Biochemist: The target is DNA-directed RNA polymerase subunit Rpo5: MKVIASIDILRHELVPRFRILTEEEKKQVLERFNTTEKKLPRILADDPAVKVLKAKHGDLLEINRNSRIAGESVYYRIVV

The starting nanobody, numbered sequentially, is: QVQLQESGGGLVQAGGSLRLSCAASGRTSGLEQMGWFRQAPGKEREFVTAIDVNLGLLNYADSVKGRFTISRDNAKNTAYLQMNSLKPEDTAVYYCAGEVDYSGSGLDDELYWGQGTQVTVSS

Predicted starting complex, target first:
Amino acid sequence: MKVIASIDILRHELVPRFRILTEEEKKQVLERFNTTEKKLPRILADDPAVKVLKAKHGDLLEINRNSRIAGESVYYRIVV
Amino acid sequence: QVQLQESGGGLVQAGGSLRLSCAASGRTSGLEQMGWFRQAPGKEREFVTAIDVNLGLLNYADSVKGRFTISRDNAKNTAYLQMNSLKPEDTAVYYCAGEVDYSGSGLDDELYWGQGTQVTVSS
Repeated sequence: MKVIASIDILRHELVPRFRILTEEEKKQVLERFNTTEKKLPRILADDPAVKVLKAKHGDLLEINRNSRIAGESVYYRIVV
Repeated sequence: QVQLQESGGGLVQAGGSLRLSCAASGRTSGLEQMGWFRQAPGKEREFVTAIDVNLGLLNYADSVKGRFTISRDNAKNTAYLQMNSLKPEDTAVYYCAGEVDYSGSGLDDELYWGQGTQVTVSS
């Protein structure tokens, strides 16, 4: 059950901080920041975090975390 | 590994201006935040300003709002700090900071520091 315990740890650390955006929310984020999917930083579909979240190619992830520079910050990643 | 190199510090009269530069080099593809901190003698290092590399969001400490402006040239991986209306209390060593997320998830991010550049504001 060691693999299950590792997955549970990742879910505990990741799930409160990550959200998979809807297509409408994705459009709103791209418009708000005057940017495109190609310009956003990417995360690979085989990344352990993506697997835990069950995110798919083309999903936009919203990530809330505490930056050691800027404090509480929001980040976006496109799954590729 | 990311290397940060500051430049532009010096001696300036109160009310004057300086522009600091911070060039990032090395493995910069995961760079997410750049910013400036400062440390006066006998004081703890304090936050000055930050810029989100991908979204362009800006953050300023209250003590510098309206006087300092951070900007970034993405093509050069260089952040700039324009310091106007300088006061003697702005005297400090200014450190560039960069936060890099190599994992994509933020679970394995790293914080890098420059060596610092001295800013001295005389009355």

Structural biologist: All structures and binding effects here are predictions, not measurements.

Biochemist: The first round changes the binder by Leu58→Thr + Asp109→Ser. Leu58 in CDR2 has no stable contact, while Asp109 in CDR3 makes a salt bridge and backbone hydrogen bond to target Arg68. What does this do to the complex?

Structural biologist: It is predicted to strengthen it, and becomes the baseline. Thr58 makes no steady contact and Ser109 only grazes target Arg65 and Arg68, so the contacts don't explain the gain.

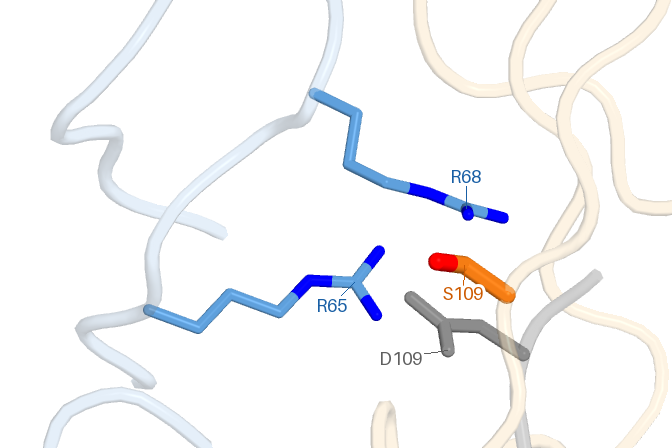
Asp109→Ser beside target Arg65 and Arg68, with the old side chain gray, the new orange and target residues blue. Here and below, any dashes link polar atoms that lie close in one sampled model; only those that persist from model to model count as bonds in the text.

Biochemist: Leu57 rests on target Phe33, and Ser105 brushes target Phe18. Would Leu57→Asn + Ser105→Thr make a stronger or weaker candidate?

Structural biologist: Weaker, by prediction. Asn57 still meets Phe33, and Thr105 packs against target Phe18 and Ile43. A polar amide may suit Phe33 poorly, though neither change is isolated.

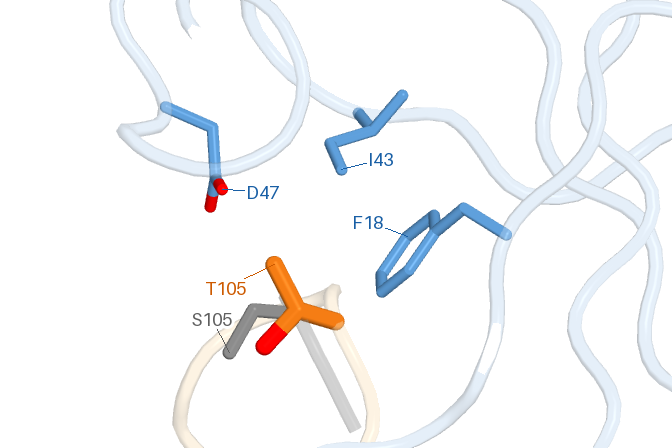
Ser105→Thr near target Phe18, Ile43 and Asp47.

Biochemist: Ser109 only grazes the target's arginines. What happens to affinity with Ser109→Thr?

Structural biologist: Predicted affinity rises, and the change stays. Thr109 hydrogen-bonds to target Arg68 through both backbone and side chain, and binder Glu99 regains a salt bridge to that arginine. Threonine's branching may steady the loop.

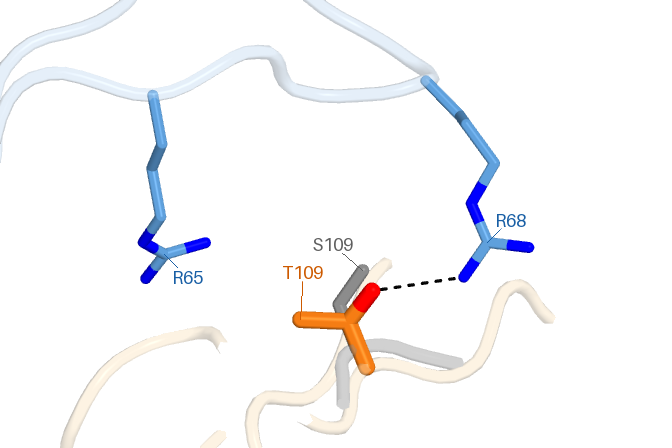
Ser109→Thr beside target Arg65 and Arg68.

Biochemist: Asp52 skims target Val74 and Tyr75. Glu99 in CDR3 engages target Ser67, Arg68 and Ile69 through hydrogen bonds, packing and that salt bridge. Does Asp52→Phe + Glu99→Gln help or hurt?

Structural biologist: It hurts badly in the prediction, leaving no reliable binding arrangement. Losing two negative charges against an arginine-rich surface could be responsible, as could phenylalanine's bulk.

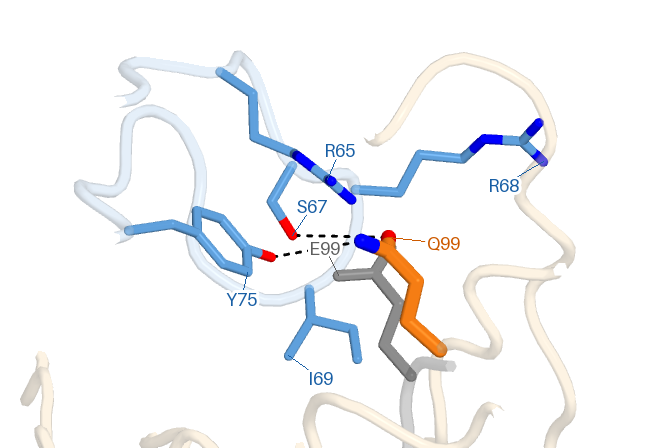
Glu99→Gln near target Arg65, Ser67, Arg68 and Ile69.

Biochemist: Like Asp52, Gly98 makes only slight contact, in its case with target Ile69. What does Asp52→Met + Gly98→Val do to the complex?

Structural biologist: It greatly weakens the modelled complex. Met52 settles against target Tyr75, while binder Gln33 loses its hold on that ring and on Ile69. Either larger side chain may displace its neighbours.

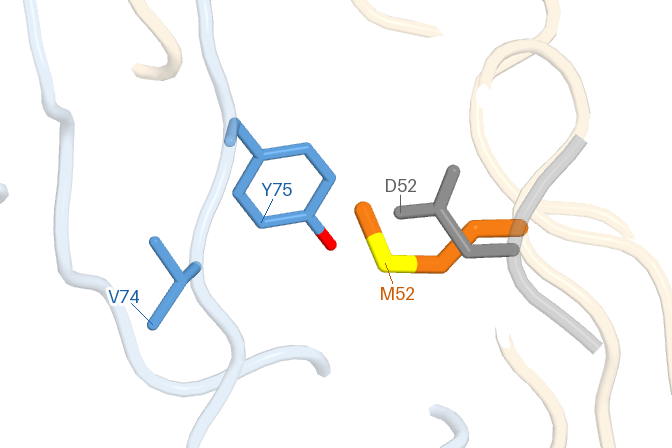
Asp52→Met beside target Val74 and Tyr75.

Biochemist: Leu55 in CDR2 lies against target Phe33 and Tyr76, and Leu107 in CDR3 against target Pro16. Is Leu55→Arg + Leu107→Arg stronger or weaker?

Structural biologist: Far weaker, the prediction suggests, and the binder cannot be placed with confidence. Arginines probably fit these hydrophobic spots poorly, and bring positive charge to an already basic surface.

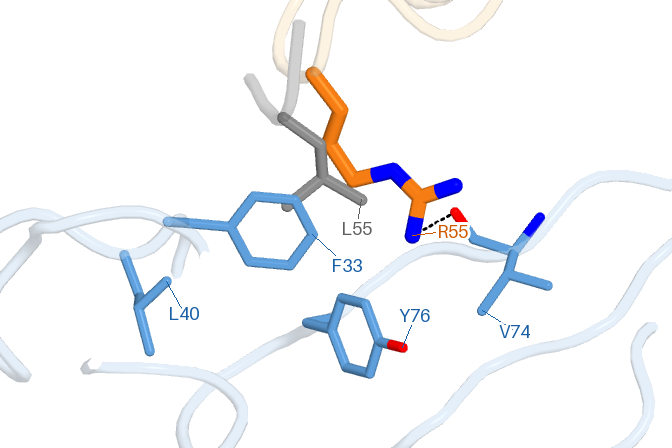
Leu55→Arg near target Phe33, Leu40, Val74 and Tyr76.

Biochemist: Glu32 in CDR1 pairs with target Arg65 and Arg77 and leans on target Tyr75, while Glu99 holds the target's Arg68 loop. How does affinity respond to Glu32→Val + Glu99→Gln?

Structural biologist: Computed affinity falls sharply, with no dependable pose. Both changes remove salt-bridging carboxylates, the likely cause, though their shares can't be separated.

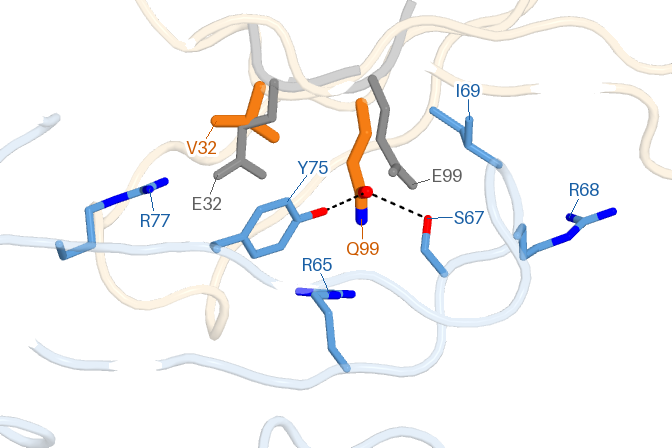
Glu32→Val + Glu99→Gln near target Arg65, Arg68, Tyr75 and Arg77.

Biochemist: Val100 in CDR3 has no lasting target contact. Is Val100→Ala helpful, harmful or neutral?

Structural biologist: Neutral, as modelled, so the baseline keeps valine. Alanine makes no steady contact either, suggesting this side chain contributes little to the interface.

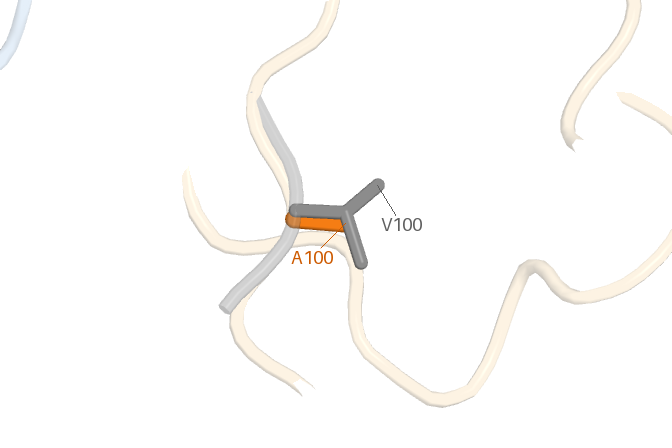
Val100→Ala, with no target residue close enough to draw.

Biochemist: Thr109 hydrogen-bonds to target Arg68. What does Thr109→Ala do to the strength of the complex?

Structural biologist: It is expected to weaken it. Ala109 hardly reaches Arg68, Glu99 switches its salt bridge to target Arg65, and binder Asp101 and Gly104 lose their bonds to target Arg77. Threonine seems to help organize CDR3.

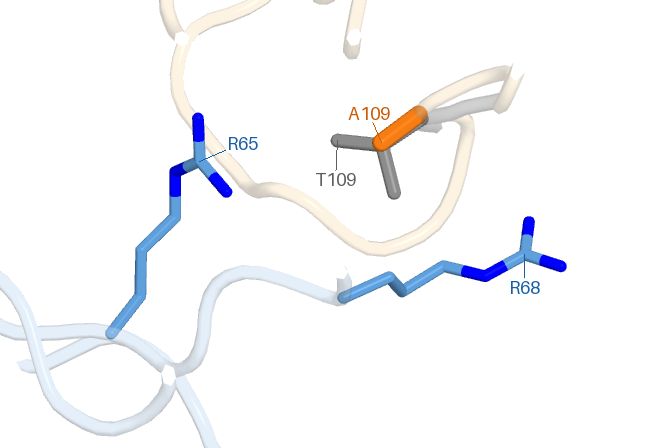
Thr109→Ala beside target Arg65 and Arg68.

Biochemist: Leu57 sits on target Phe33, and Gly106 in CDR3 skirts target Pro16 and Arg65. Would Leu57→Asn + Gly106→Asp be stronger or weaker?

Structural biologist: Much weaker, by prediction. Asn57 keeps its contact and Asp106 gains salt bridges to target Arg65 and Arg77, but binder Glu99, Gly104 and Ser105 each lose an interaction. The new pairs may come at the cost of loop shape, and Asn57 may contribute too.

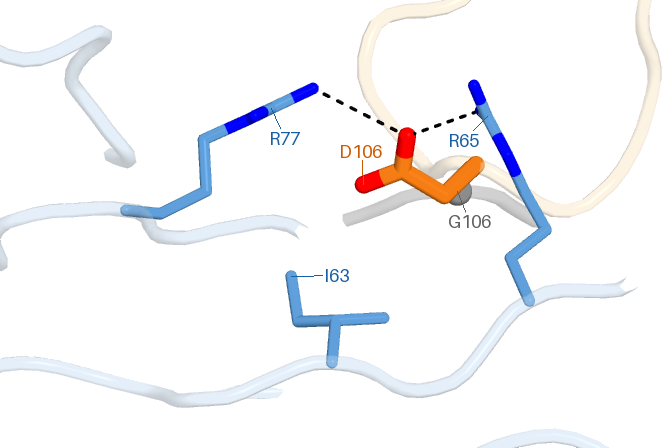
Gly106→Asp near target Ile63, Arg65 and Arg77.

Biochemist: Met34 in CDR1 just reaches target Ile69, and Asn54 in CDR2 rests on target Pro41. What happens to affinity with Met34→Lys + Asn54→Ile?

Structural biologist: Predicted affinity rises, and both join the baseline. Lys34 stays marginal, Ile54 packs against Pro41, and target Arg65 trades binder Glu32 for Glu99. Isoleucine plausibly suits the nonpolar proline ring better, but the credit belongs to the pair.

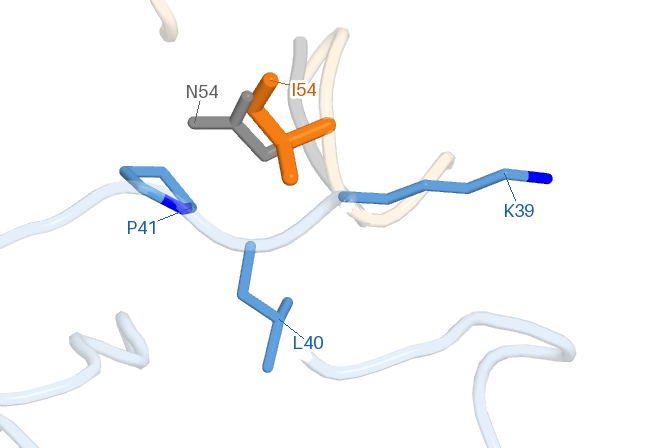
Asn54→Ile beside target Lys39, Leu40 and Pro41.

Biochemist: Ala50 in CDR2 touches target Ala70. How do you rate Ala50→Met?

Structural biologist: It hurts predicted binding. Met50 still touches Ala70, but binder Gln33 gains hydrogen bonds to target Ser67 and Ser73 while Glu99 loses its own to Ser67. The extra bulk may shift the fit against this target loop.

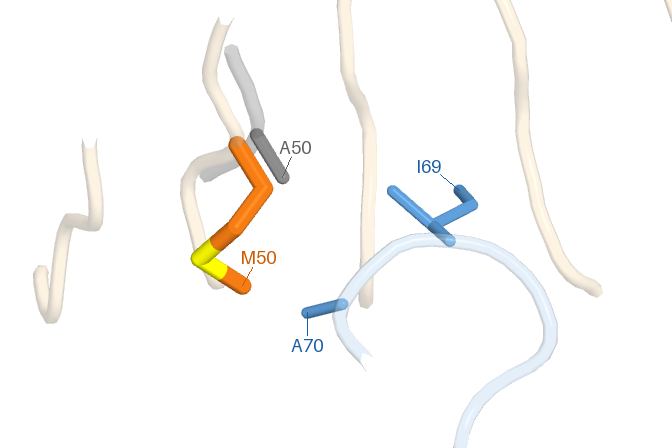
Ala50→Met beside target Ile69 and Ala70.

Biochemist: Gln33 in CDR1 hydrogen-bonds to target Tyr75, and Leu111 in CDR3 covers target Arg68 and Ile69. What does Gln33→Lys + Leu111→Val do to the complex?

Structural biologist: Nothing notable is predicted, so the baseline stands. Lys33 lies along target Ser67, Ile69, Ala70 and Tyr75 and hydrogen-bonds to Ser73, while Val111 keeps leucine's partners. Together they seem an even trade.

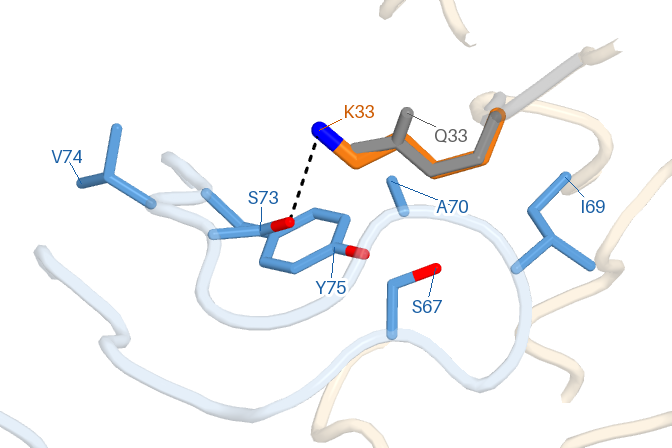
Gln33→Lys near target Ser67, Ile69, Ala70, Ser73 and Tyr75.

Biochemist: Leu55 spans target Phe33 and Tyr76, and Thr109 now only brushes target Arg65 and Arg68. Is Leu55→Val + Thr109→Ser a stronger or weaker candidate?

Structural biologist: Far weaker, as computed. Val55 keeps Phe33 but misses Tyr76, Ser109 grazes Arg68, and Glu99 loses its bridge to Arg65. Valine may be too short, and serine may support the loop less well.

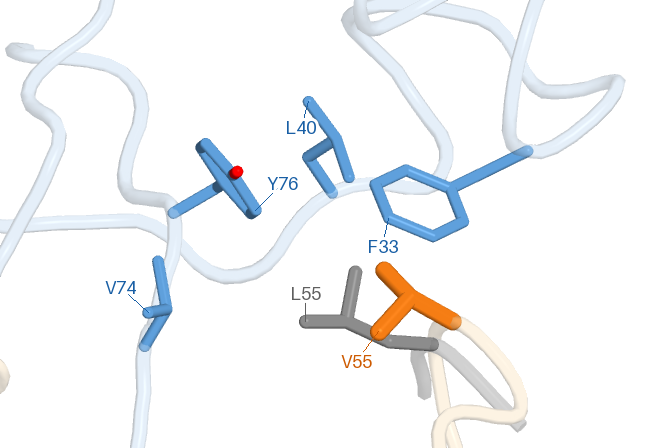
Leu55→Val near target Phe33 and Tyr76.

Biochemist: Gly106 lightly touches target Arg65. What happens to affinity with Gly106→Glu alone?

Structural biologist: Predicted affinity drops steeply, and no convincing pose remains. Taken with the aspartate variant, this suggests the position needs glycine's small size or backbone freedom more than a complementary charge.

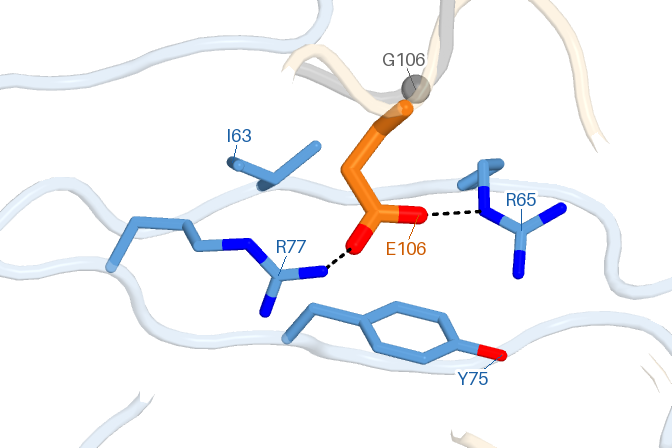
Gly106→Glu near target Ile63, Arg65, Tyr75 and Arg77.

Biochemist: Gly35 in CDR1 skims target Ile69, and Leu111 lies on target Arg68 and Ile69. Does Gly35→Tyr + Leu111→Tyr help or hurt?

Structural biologist: It hurts modelled binding severely. There is no trustworthy complex to inspect, but two large rings may crowd the space that receives Ile69.

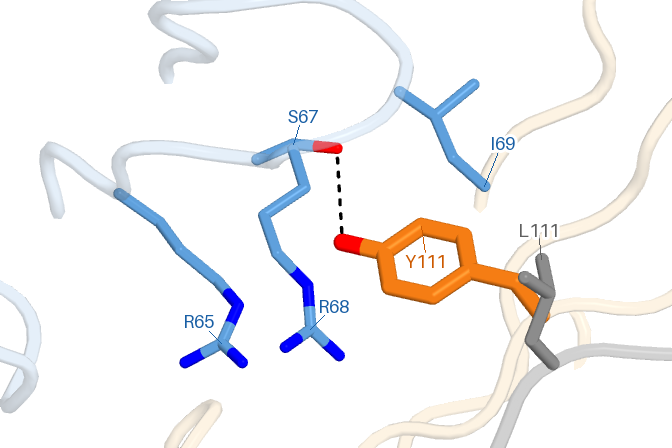
Leu111→Tyr near target Arg68 and Ile69.

Biochemist: Glu32 touches target Tyr75 and pairs with target Arg77, while Thr109 sits at the edge of target Arg65 and Arg68. What does Glu32→Asn + Thr109→Glu do to the complex?

Structural biologist: It is predicted to weaken it greatly. Glu109 bridges to Arg65 and hydrogen-bonds to Arg68 and Tyr75, but Asn32 lacks the Arg77 bridge and binder Gln33 loses Tyr75. The new contacts apparently can't replace those of CDR1.

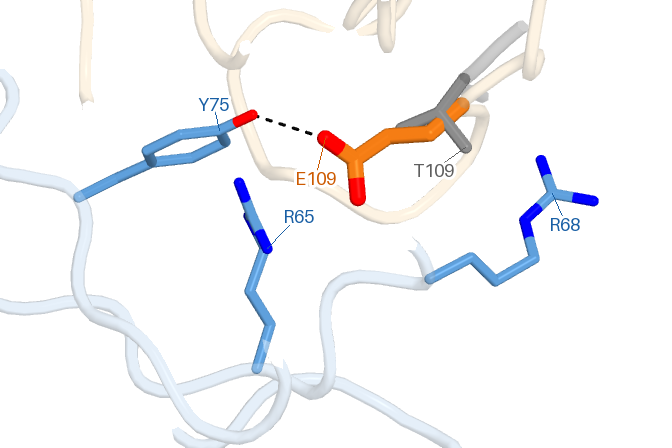
Thr109→Glu beside target Arg65, Arg68 and Tyr75.

Biochemist: Gln33 holds target Tyr75, and Ile54 meets target Pro41. Would Gln33→Glu + Ile54→Asn be stronger or weaker?

Structural biologist: Much weaker, in the prediction. Glu33 hydrogen-bonds to target Ser67 and Tyr75 and Asn54 still meets Pro41, but binder Glu32, Ala50 and Glu99 lose packing. Burying a charge at 33 or losing hydrophobic surface at 54 could explain it.

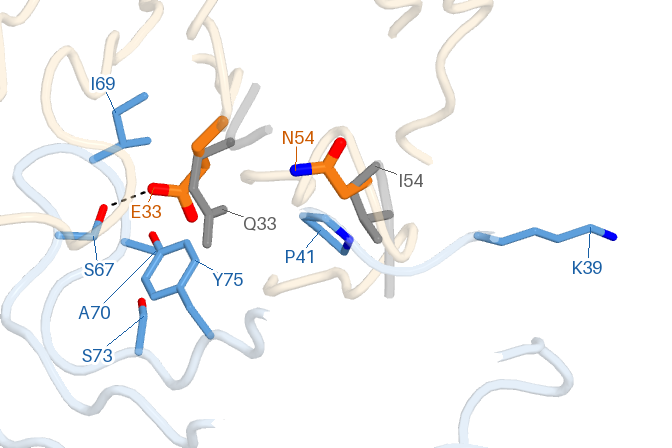
Gln33→Glu + Ile54→Asn near target Pro41, Ser67, Ile69 and Tyr75.

Biochemist: From those same contacts with target Tyr75 and Pro41, what happens to affinity with Gln33→Glu + Ile54→Asp?

Structural biologist: Computed affinity falls a long way. Glu33 contacts target Ser67 and Ile69 and Asp54 stays on Pro41, but binder Ala50 loses target Ala70 and binder Leu55 loses target Tyr76. Carboxylates probably suit these largely nonpolar spots poorly, though neither is tested alone.

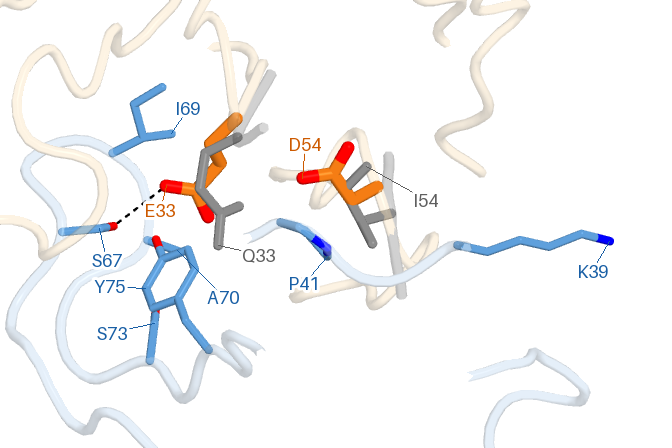
Gln33→Glu + Ile54→Asp near target Pro41, Ser67, Ile69 and Tyr75.

Biochemist: Which design comes out best overall?

Structural biologist: The one carrying Met34→Lys + Asn54→Ile + Leu58→Thr + Asp109→Thr. It is predicted to bind far better than the start, with a confidently modelled interface.

Its sequence is: QVQLQESGGGLVQAGGSLRLSCAASGRTSGLEQKGWFRQAPGKEREFVTAIDVILGLTNYADSVKGRFTISRDNAKNTAYLQMNSLKPEDTAVYYCAGEVDYSGSGLDTELYWGQGTQVTVSS

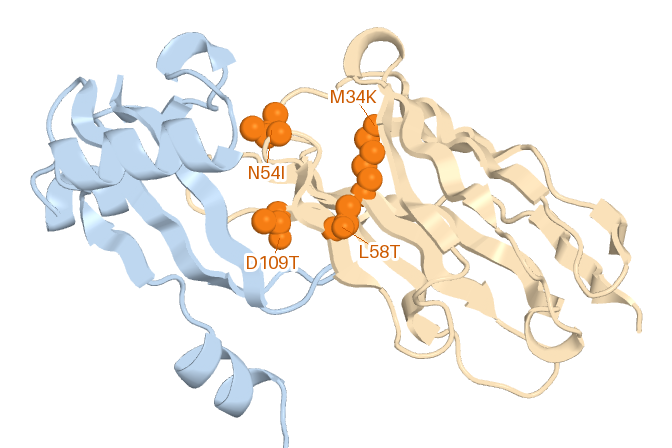
The final complex, with the target pale blue, the binder pale orange and side chains that differ from the start as orange spheres.

Biochemist: So what does this target want from a binder?

Structural biologist: The predictions favor well-placed acids: binder Glu32, Glu99 and Asp101 facing target Arg65 and Arg77, with Glu99 also hydrogen-bonding to target Ser67 and the Arg68 backbone. They favor hydrophobic side chains in CDR2, with Ile54 on target Pro41, Leu55 on target Phe33 and Tyr76, and Leu57 on Phe33. Binder Phe37, Ala97 and Leu111 surround target Ile69, Leu107 covers target Pro16, and Gln33 bonds to target Tyr75.

The clearest evidence comes from single changes in the binder, which favor threonine over serine or alanine at 109, alanine over methionine at 50, and glycine over glutamate at 106. Paired changes argue more tentatively against neutralizing Glu32 or Glu99, shortening or charging Leu55, putting acids at 33 or 54, and adding bulk around target Ile69. An extra salt bridge is no sure gain when existing contacts are lost along the way.